Designing a minibinder for a cyanobacterial restriction endonuclease domain-containing protein

Target sequence: MPRTPDYIGVSLLIEGGHKEQVRFSTIQEFQKWYQGVLVPNSDGKEFINVPIKTAQGEYMVVRPATILGIRVEPVFLSSVDRSFVEE

Starting binder: SYHSLRIIFYDGKPHLLITPKKKNALKFLKEFLKEVKDQDEVLEALKDRDYIRKVLEQFVESGLIDEEDAEEYLDEEMDENIEEIEELIKELKN

Predicted starting complex, target first:
């Protein structure tokens, strides 16, 4: 049975050494944002929205040209007894 | 499906580094390596093929990458990624 992460943690490395931490509720929301928002606007003249809490509609704005890259991890909130016991 | 995808370790856990513009990939990697406490420890973990295979399997199982991305990394990109990291670590120590 696949293990679905509780959220996707994304760290944006911005030019000048600035880092911003954001979360996506699901992998599908992250991939939709990456392919639909980040990649097409990578020339960077306009600010784009980066969702920080999509359930509440919160966003931060960033110029894509200032993003050097992103560091992505799947996050599982329960770390106690992380043994993979088959059910 | 991602541009300039790399496996890396941050705070003892595996992460993906993704660079939407290929021209920024080495710069991003260099900036990341400046923040790593133990660059040699990260490099040694990246060289452990059995461990990297397990990491990639977990990322595929979660849906973060697909099987094609994982196989391409193991077969074609892993050794180049290690070489680039080795070169950057040497540059940063000098």
């Amino acid at each position: 049975m696949p293990r679905t992460p509780d959220y996707i943690g994304v760290s944006l490395l911005i030019e000048g050494g600035h880092k911003e931490q954001v979360r996506f509720s699901t992998i599908q929301e992250f991939q939709k944002w990456y392919q639909g928002v980040l990649v097409p606007n990578s020339d960077g003249k306009e600010f784009i929205n980066v969702p920080i809490k999509t359930a509440q509609g919160e966003y931060m704005v960033v110029r894509p040209a200032t993003i050097l890259g992103i560091r992505v991890e799947p996050v599982f909130l329960s770390s106690v007894d992380r043994s993979f016991v088959e059910e | 499906s991602y541009h300039s995808l790399r496996i890396i370790f941050y705070d003892g856990k595996p992460h993906l580094l993704i660079t939407p513009k290929k021209k920024n990939a080495l710069k991003f990697l260099k900036e990341f390596l400046k923040e790593v406490k133990d660059q040699d420890e990260v490099l040694e973990a990246l060289k452990d093929r059995d461990y990297i295979r397990k990491v990639l399997e977990q990322f595929v199982e979660s849906g973060l990458i697909d099987e094609e991305d994982a196989e391409e990394y193991l077969d074609e990109e892993m050794d180049e990624n290690i070489e680039e990291i080795e070169e950057l670590i040497k540059e940063l120590k000098n």

All structures and binding effects described here are computed predictions, and none is an experimental measurement.

What does K21Y+N24L do to the starting binder?

Prediction: The effect is strongly negative. Binder K21 lay against target S42 and hydrogen-bonded to its backbone, while binder N24 rested on target L68. The mutant cannot be placed reliably on the target. Making both loop positions more hydrophobic may disturb this edge of the interface, but neither replacement can be blamed alone.

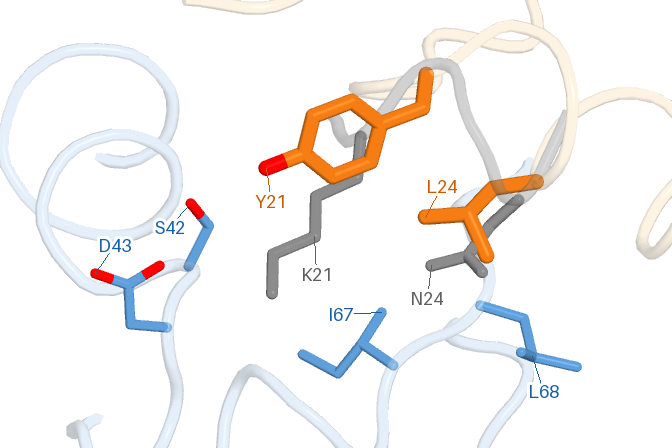
K21Y+N24L, overlaid on the earlier pose near target S42, D43, I67 and L68, with old side chains in gray, new ones in orange and target residues in blue. These views use one predicted model apiece and draw its polar contacts as dashes; the discussion ignores those that don't recur across predictions.

How does the starting binder respond to L16Q?

Prediction: Strongly negative, with no dependable bound structure. L16, in the binder's second strand, made a backbone hydrogen bond with target V72. Glutamine has the same backbone groups, so the leucine side chain may matter indirectly, by holding the strand in place.

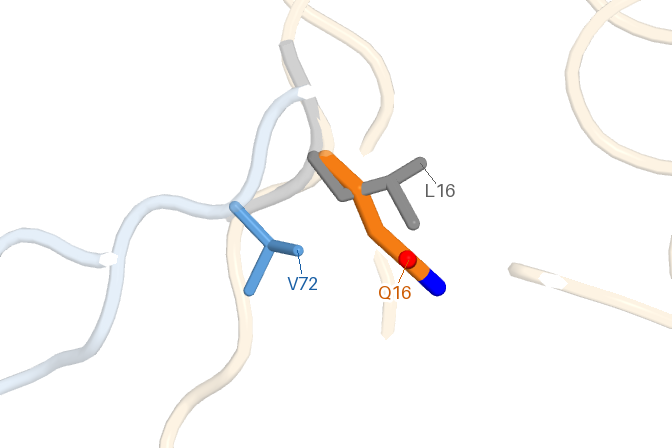
L16Q beside target V72.

What happens when Y10H+F28Y is made in the starting binder?

Prediction: The pair has a large negative effect. In the first strand, H10 lies against target R71 as Y10 did. In the first helix, F28 covered target L13, L68, G69 and I70, whereas Y28 keeps only L13 and G69. The added hydroxyl may fit this nonpolar patch poorly, although the histidine could also contribute.

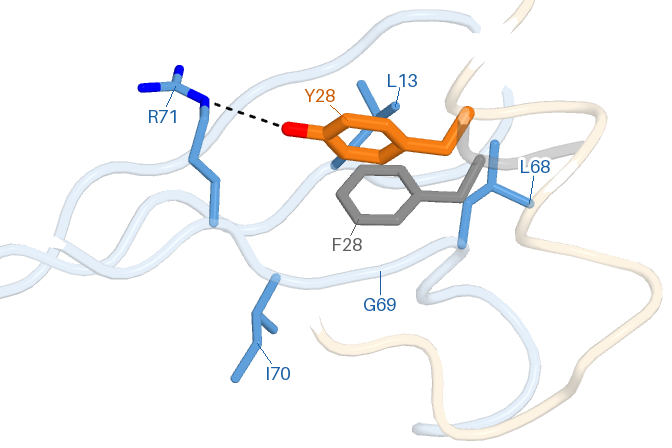
F28Y with target L13, L68, G69, I70 and R71.

How does F28V+S62I compare with the starting binder?

Prediction: The effect is positive, and this mutant becomes the best design so far. In the third helix, binder S62 only grazed the target, but I62 nestles against target P5, I27, P74 and F76, a hydrophobic group well suited to a branched, nonpolar side chain. Binder V28 gives up target I70 while keeping L13, L68 and G69, and nearby binder F32 gains target S11 and L13. The isoleucine is a plausible source of the gain, though it is not tested alone.

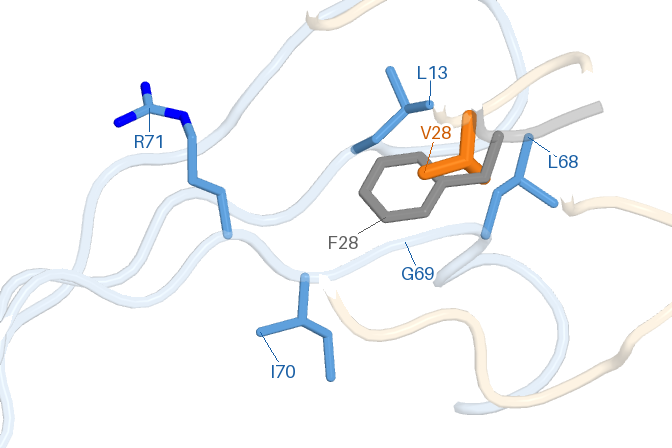
F28V with target L13, L68, G69, I70 and R71.

What does adding E61K to the best design so far do?

Prediction: The effect is neutral, and E61 stays. Both glutamate and lysine at this third-helix position lean on target P2. Proline is uncharged, so the contact probably depends on the carbon stem of the side chain more than on the charge at its tip.

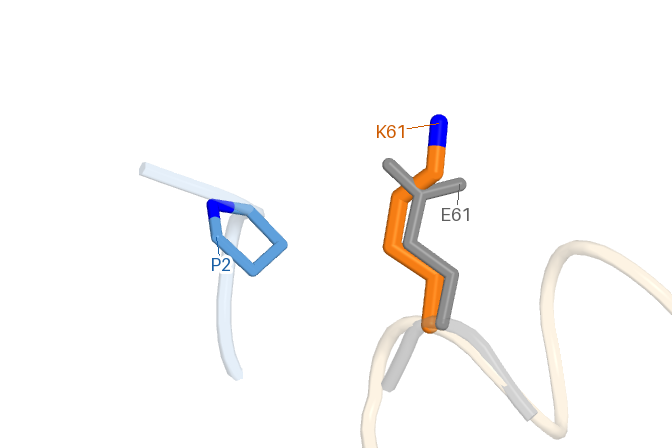
E61K beside target P2.

How does the best design so far fare with H3A+I8L?

Prediction: The outcome is positive, and both replacements are carried forward. In the binder's first strand, H3 was by now only brushing target Y34, and I8 target R71. Neither A3 nor L8 holds a lasting contact. Binder Y2 also loses target F30, and binder L64 loses target P74, so the contacts do not explain the improvement.

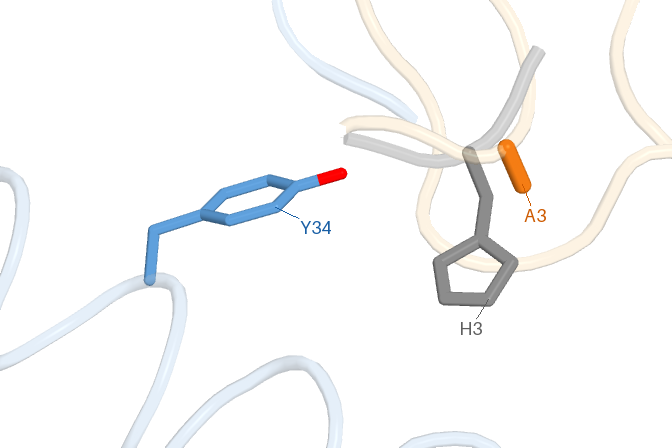
H3A near target Y34.

What follows from Y10E in the best design so far?

Prediction: The effect is negative, so Y10 stays. Its ring lay against target R71, and glutamate forms no stable contact despite its complementary charge. Binder H15 loses its hydrogen bond to R71 too, and binder I18 and P20 slip off target I70 and L38. The flat tyrosine ring may help position the arginine for neighbouring binder residues.

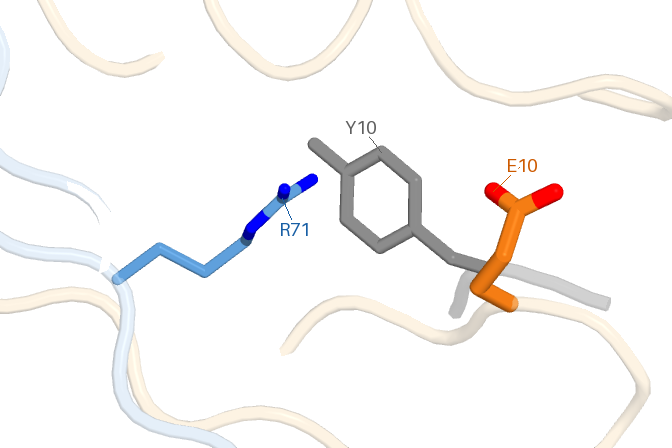
Y10E near target R71.

What is the effect of G63P on the best design so far?

Prediction: Negative, and the glycine is retained. This binder loop position hydrogen-bonds through its backbone to target Q31 with either residue, while distant binder P20 loses target L38. The local contacts show no cause, but rigid proline may strain a turn that flexible glycine makes easily.

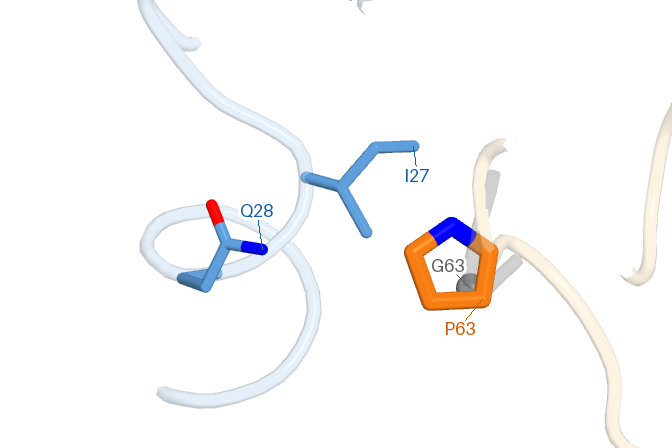
G63P near target I27 and Q28.

How does T19V change the best design so far?

Prediction: It has a positive effect and is carried forward. T19, in the binder's second strand, skimmed target Y34, L68 and G69, and V19 has no persistent contact. Elsewhere, binder Y2 trades its hydrogen bond to target Q31 for packing against L38, V39 and S42, while binder I18 and P20 lose their packing on target I70 and L38. Valine swaps a hydroxyl for a methyl group and favors strands, so the benefit may come indirectly through the binder's fold.

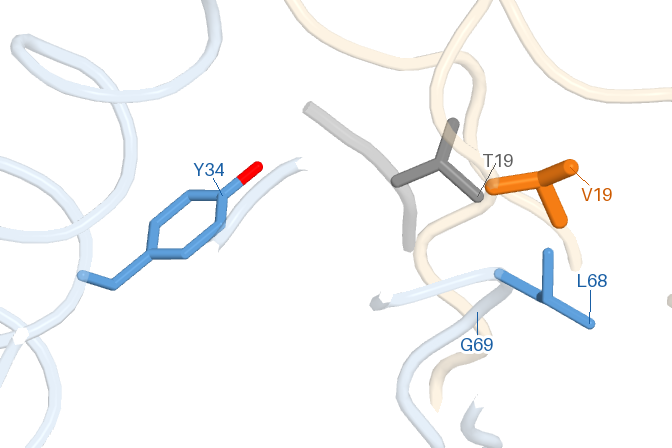
T19V near target Y34, L68 and G69.

What does L16Q do now that the best design so far carries F28V+S62I+H3A+I8L+T19V?

Prediction: The effect is again negative, though less severe, and L16 stays. The backbone hydrogen bond to target V72 survives. Binder K27 and F32 gain target L68 and S11, but binder Y2 leaves target Y34, L38 and S42. Both results fit the idea that leucine supports the binder's shape in a way that polar glutamine cannot.

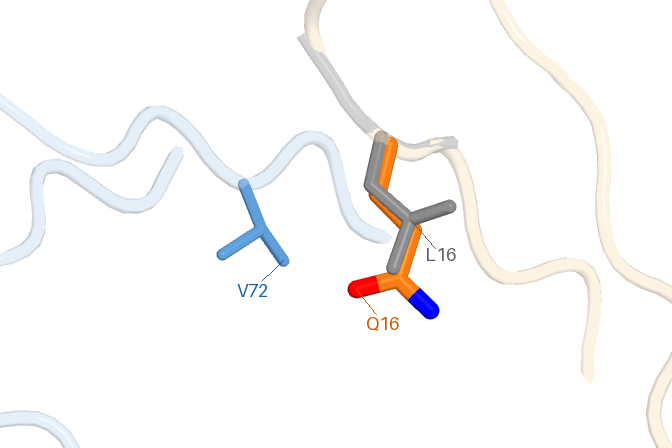
L16Q and target V72.

How does K22R affect the best design so far?

Prediction: This replacement is negative and is dropped. K22, in a binder loop, formed a salt bridge with target D43. Arginine keeps the charge but finds no steady partner, perhaps because its broader tip needs a different geometry. Binder I18 and F32 pick up target F30 and S11, while binder Y2 loses target L38, V39 and S42.

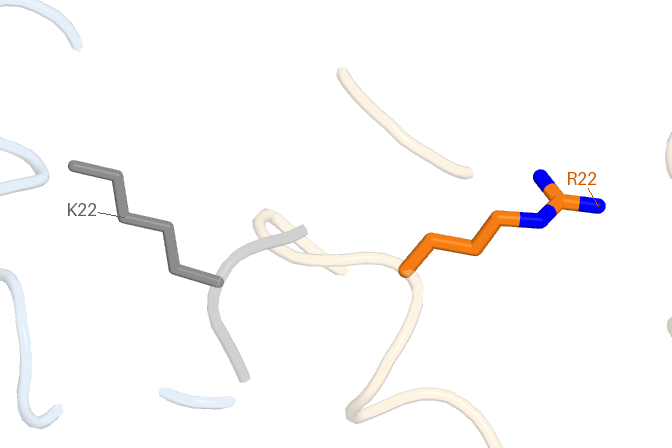
K22R, with the earlier binder overlaid on the new pose and no target residue close enough to be drawn.

What happens to the best design so far with F32L+E35L?

Prediction: A strongly negative effect rules this mutant out. In the first helix, binder F32 spanned target L13, G69, I70 and R71, but L32 reaches only L13. Binder E35 formed salt bridges with target K19 and R71, which uncharged leucine cannot make. Binder Y10 also loses R71. The missing ring and the missing charge probably both matter, but their shares cannot be separated.

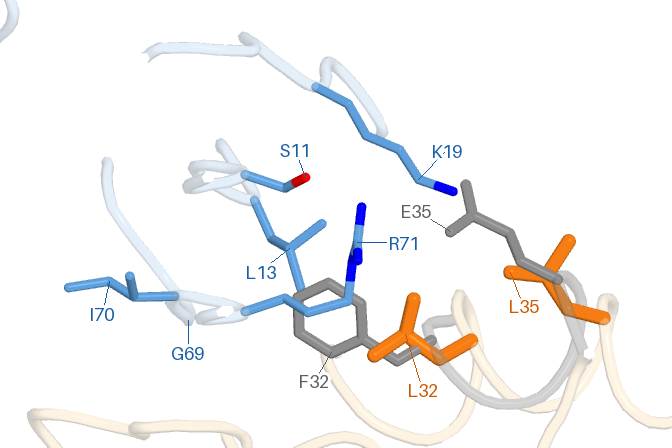
F32L+E35L with target S11, L13, K19, G69, I70 and R71.

How does H15S+Q58E compare with the best design so far?

Prediction: The net effect is neutral, and neither replacement is kept. In the second strand, S15 preserves the hydrogen bond and packing that H15 made with target R71, but not the contact with E73. In the third helix, Q58 rested on target F84, whereas E58 touches F76 and forms a salt bridge with R3. Binder E35 loses its salt bridge to R71, so gains and losses may cancel.

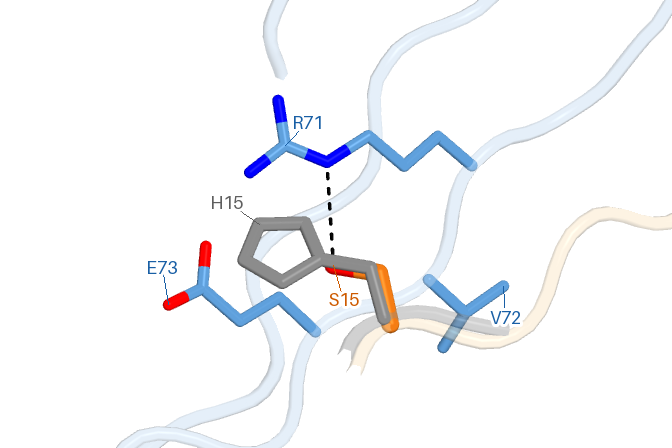
H15S with target R71, V72 and E73.

What does A3K do to the best design so far?

Prediction: The result is negative, and alanine stays. Binder A3 was at most in glancing contact with target Y34, and lysine makes no lasting contact. Neighbouring Y2 regains its hydrogen bond to target Q31 but abandons L38, V39 and S42. Since alanine was also part of the gain over histidine, a small residue here may leave Y2 room to settle.

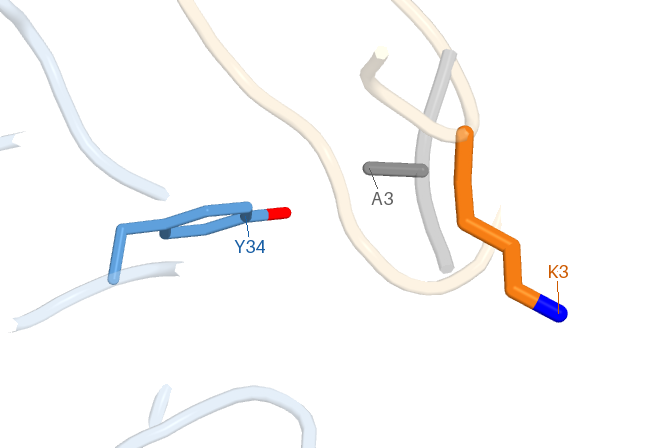
A3K near target Y34.

How does the best design so far respond to K54R+F59M?

Prediction: The effect is essentially nil, and the pair is not adopted. Both positions lie in the binder's third helix. K54 had no regular contact, and R54 only grazes target V85. F59 lay on target P74, while M59 lies on F84, so one hydrophobic contact may simply stand in for another.

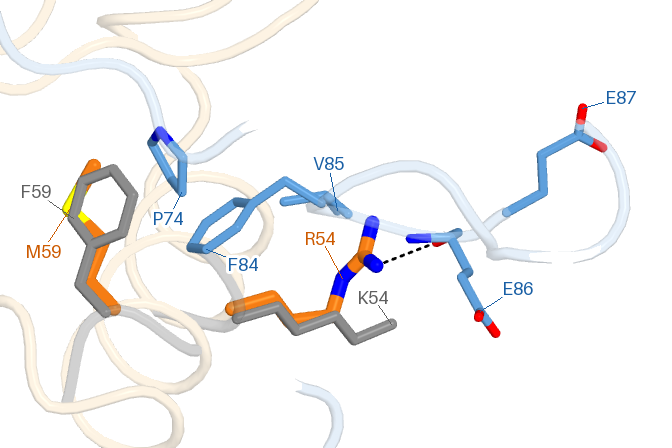
K54R+F59M near target P74, F84, V85, E86 and E87.

What is the outcome of L17K+F32I in the best design so far?

Prediction: It is strongly negative, and the mutant is set aside with no trustworthy binding position. Binder L17, in the second strand, lay against target R71, so lysine could bring like charges together. Isoleucine at binder position 32 removes the ring that covered target L13, G69, I70 and R71. Both mutants lacking F32 fare badly, but each carries another replacement that could be responsible.

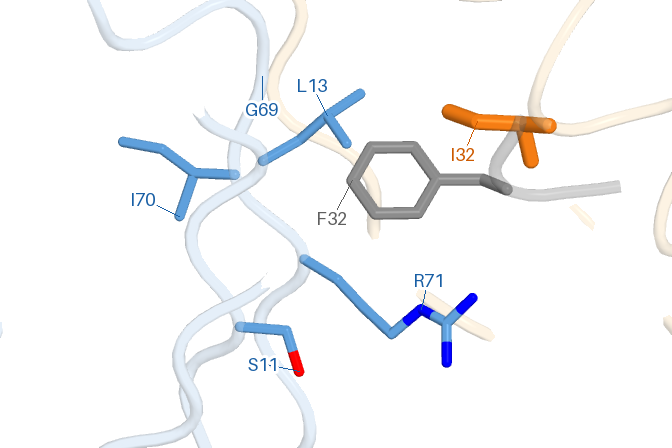
F32I with target S11, L13, G69, I70 and R71.

What does D50N do to the best design so far?

Prediction: The effect is neutral, and D50 stays. Neither aspartate nor asparagine at this third-helix position engages the target consistently, which probably explains why removing the charge matters little.

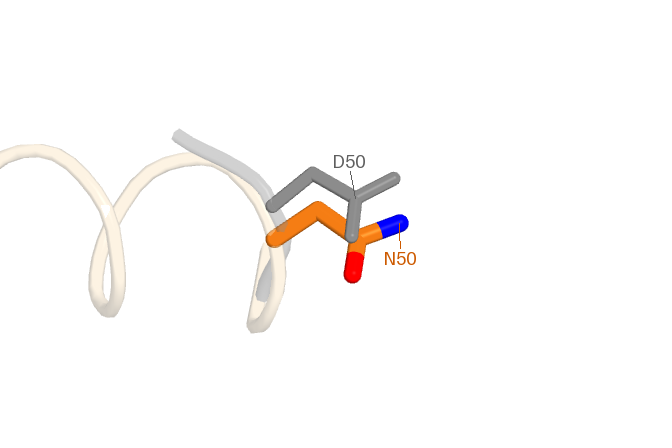
D50N, with no target residue close enough to be drawn.

The best design overall carries H3A+I8L+T19V+F28V+S62I. Its predicted binding is far better than that of the starting binder, and its interface is modelled with confidence.

Final binder: SYASLRILFYDGKPHLLIVPKKKNALKVLKEFLKEVKDQDEVLEALKDRDYIRKVLEQFVEIGLIDEEDAEEYLDEEMDENIEEIEELIKELKN

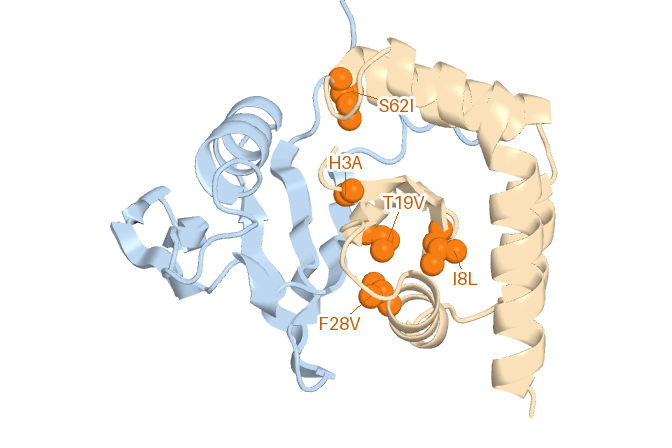
The final complex, with the target in pale blue, the binder in pale orange and side chains that differ from the start as orange spheres.

The predictions favor a binder that pairs a strand with target I70 and V72 through the backbones of positions 18 and 16, with leucine preferred to glutamine at 16. They favor surrounding target R71 with aromatic Y10 and F32, nonpolar L17, a hydrogen-bonding residue at 15 and acidic E35, which also pairs with target K19. Binder K22 supplies the charge partner for target D43.

Elsewhere, the preference is largely for nonpolar packing: binder Y2 on target Y34, L38, V39 and S42, V28 on target L68, I62 on target P5 and P74, and L64 on target I27, F30 and V72. Small A3, strand-forming V19 and flexible G63 seem to help indirectly, while positions 50 and 61 tolerate the charge changes tried.

The predictions argue against lysine at binder position 3, glutamate at 10, arginine at 22 and proline at 63. On the weaker evidence of paired replacements, they also discourage removing the ring at 32 or the acid at 35, placing lysine at 17 or tyrosine at 28, and making loop positions 21 and 24 hydrophobic.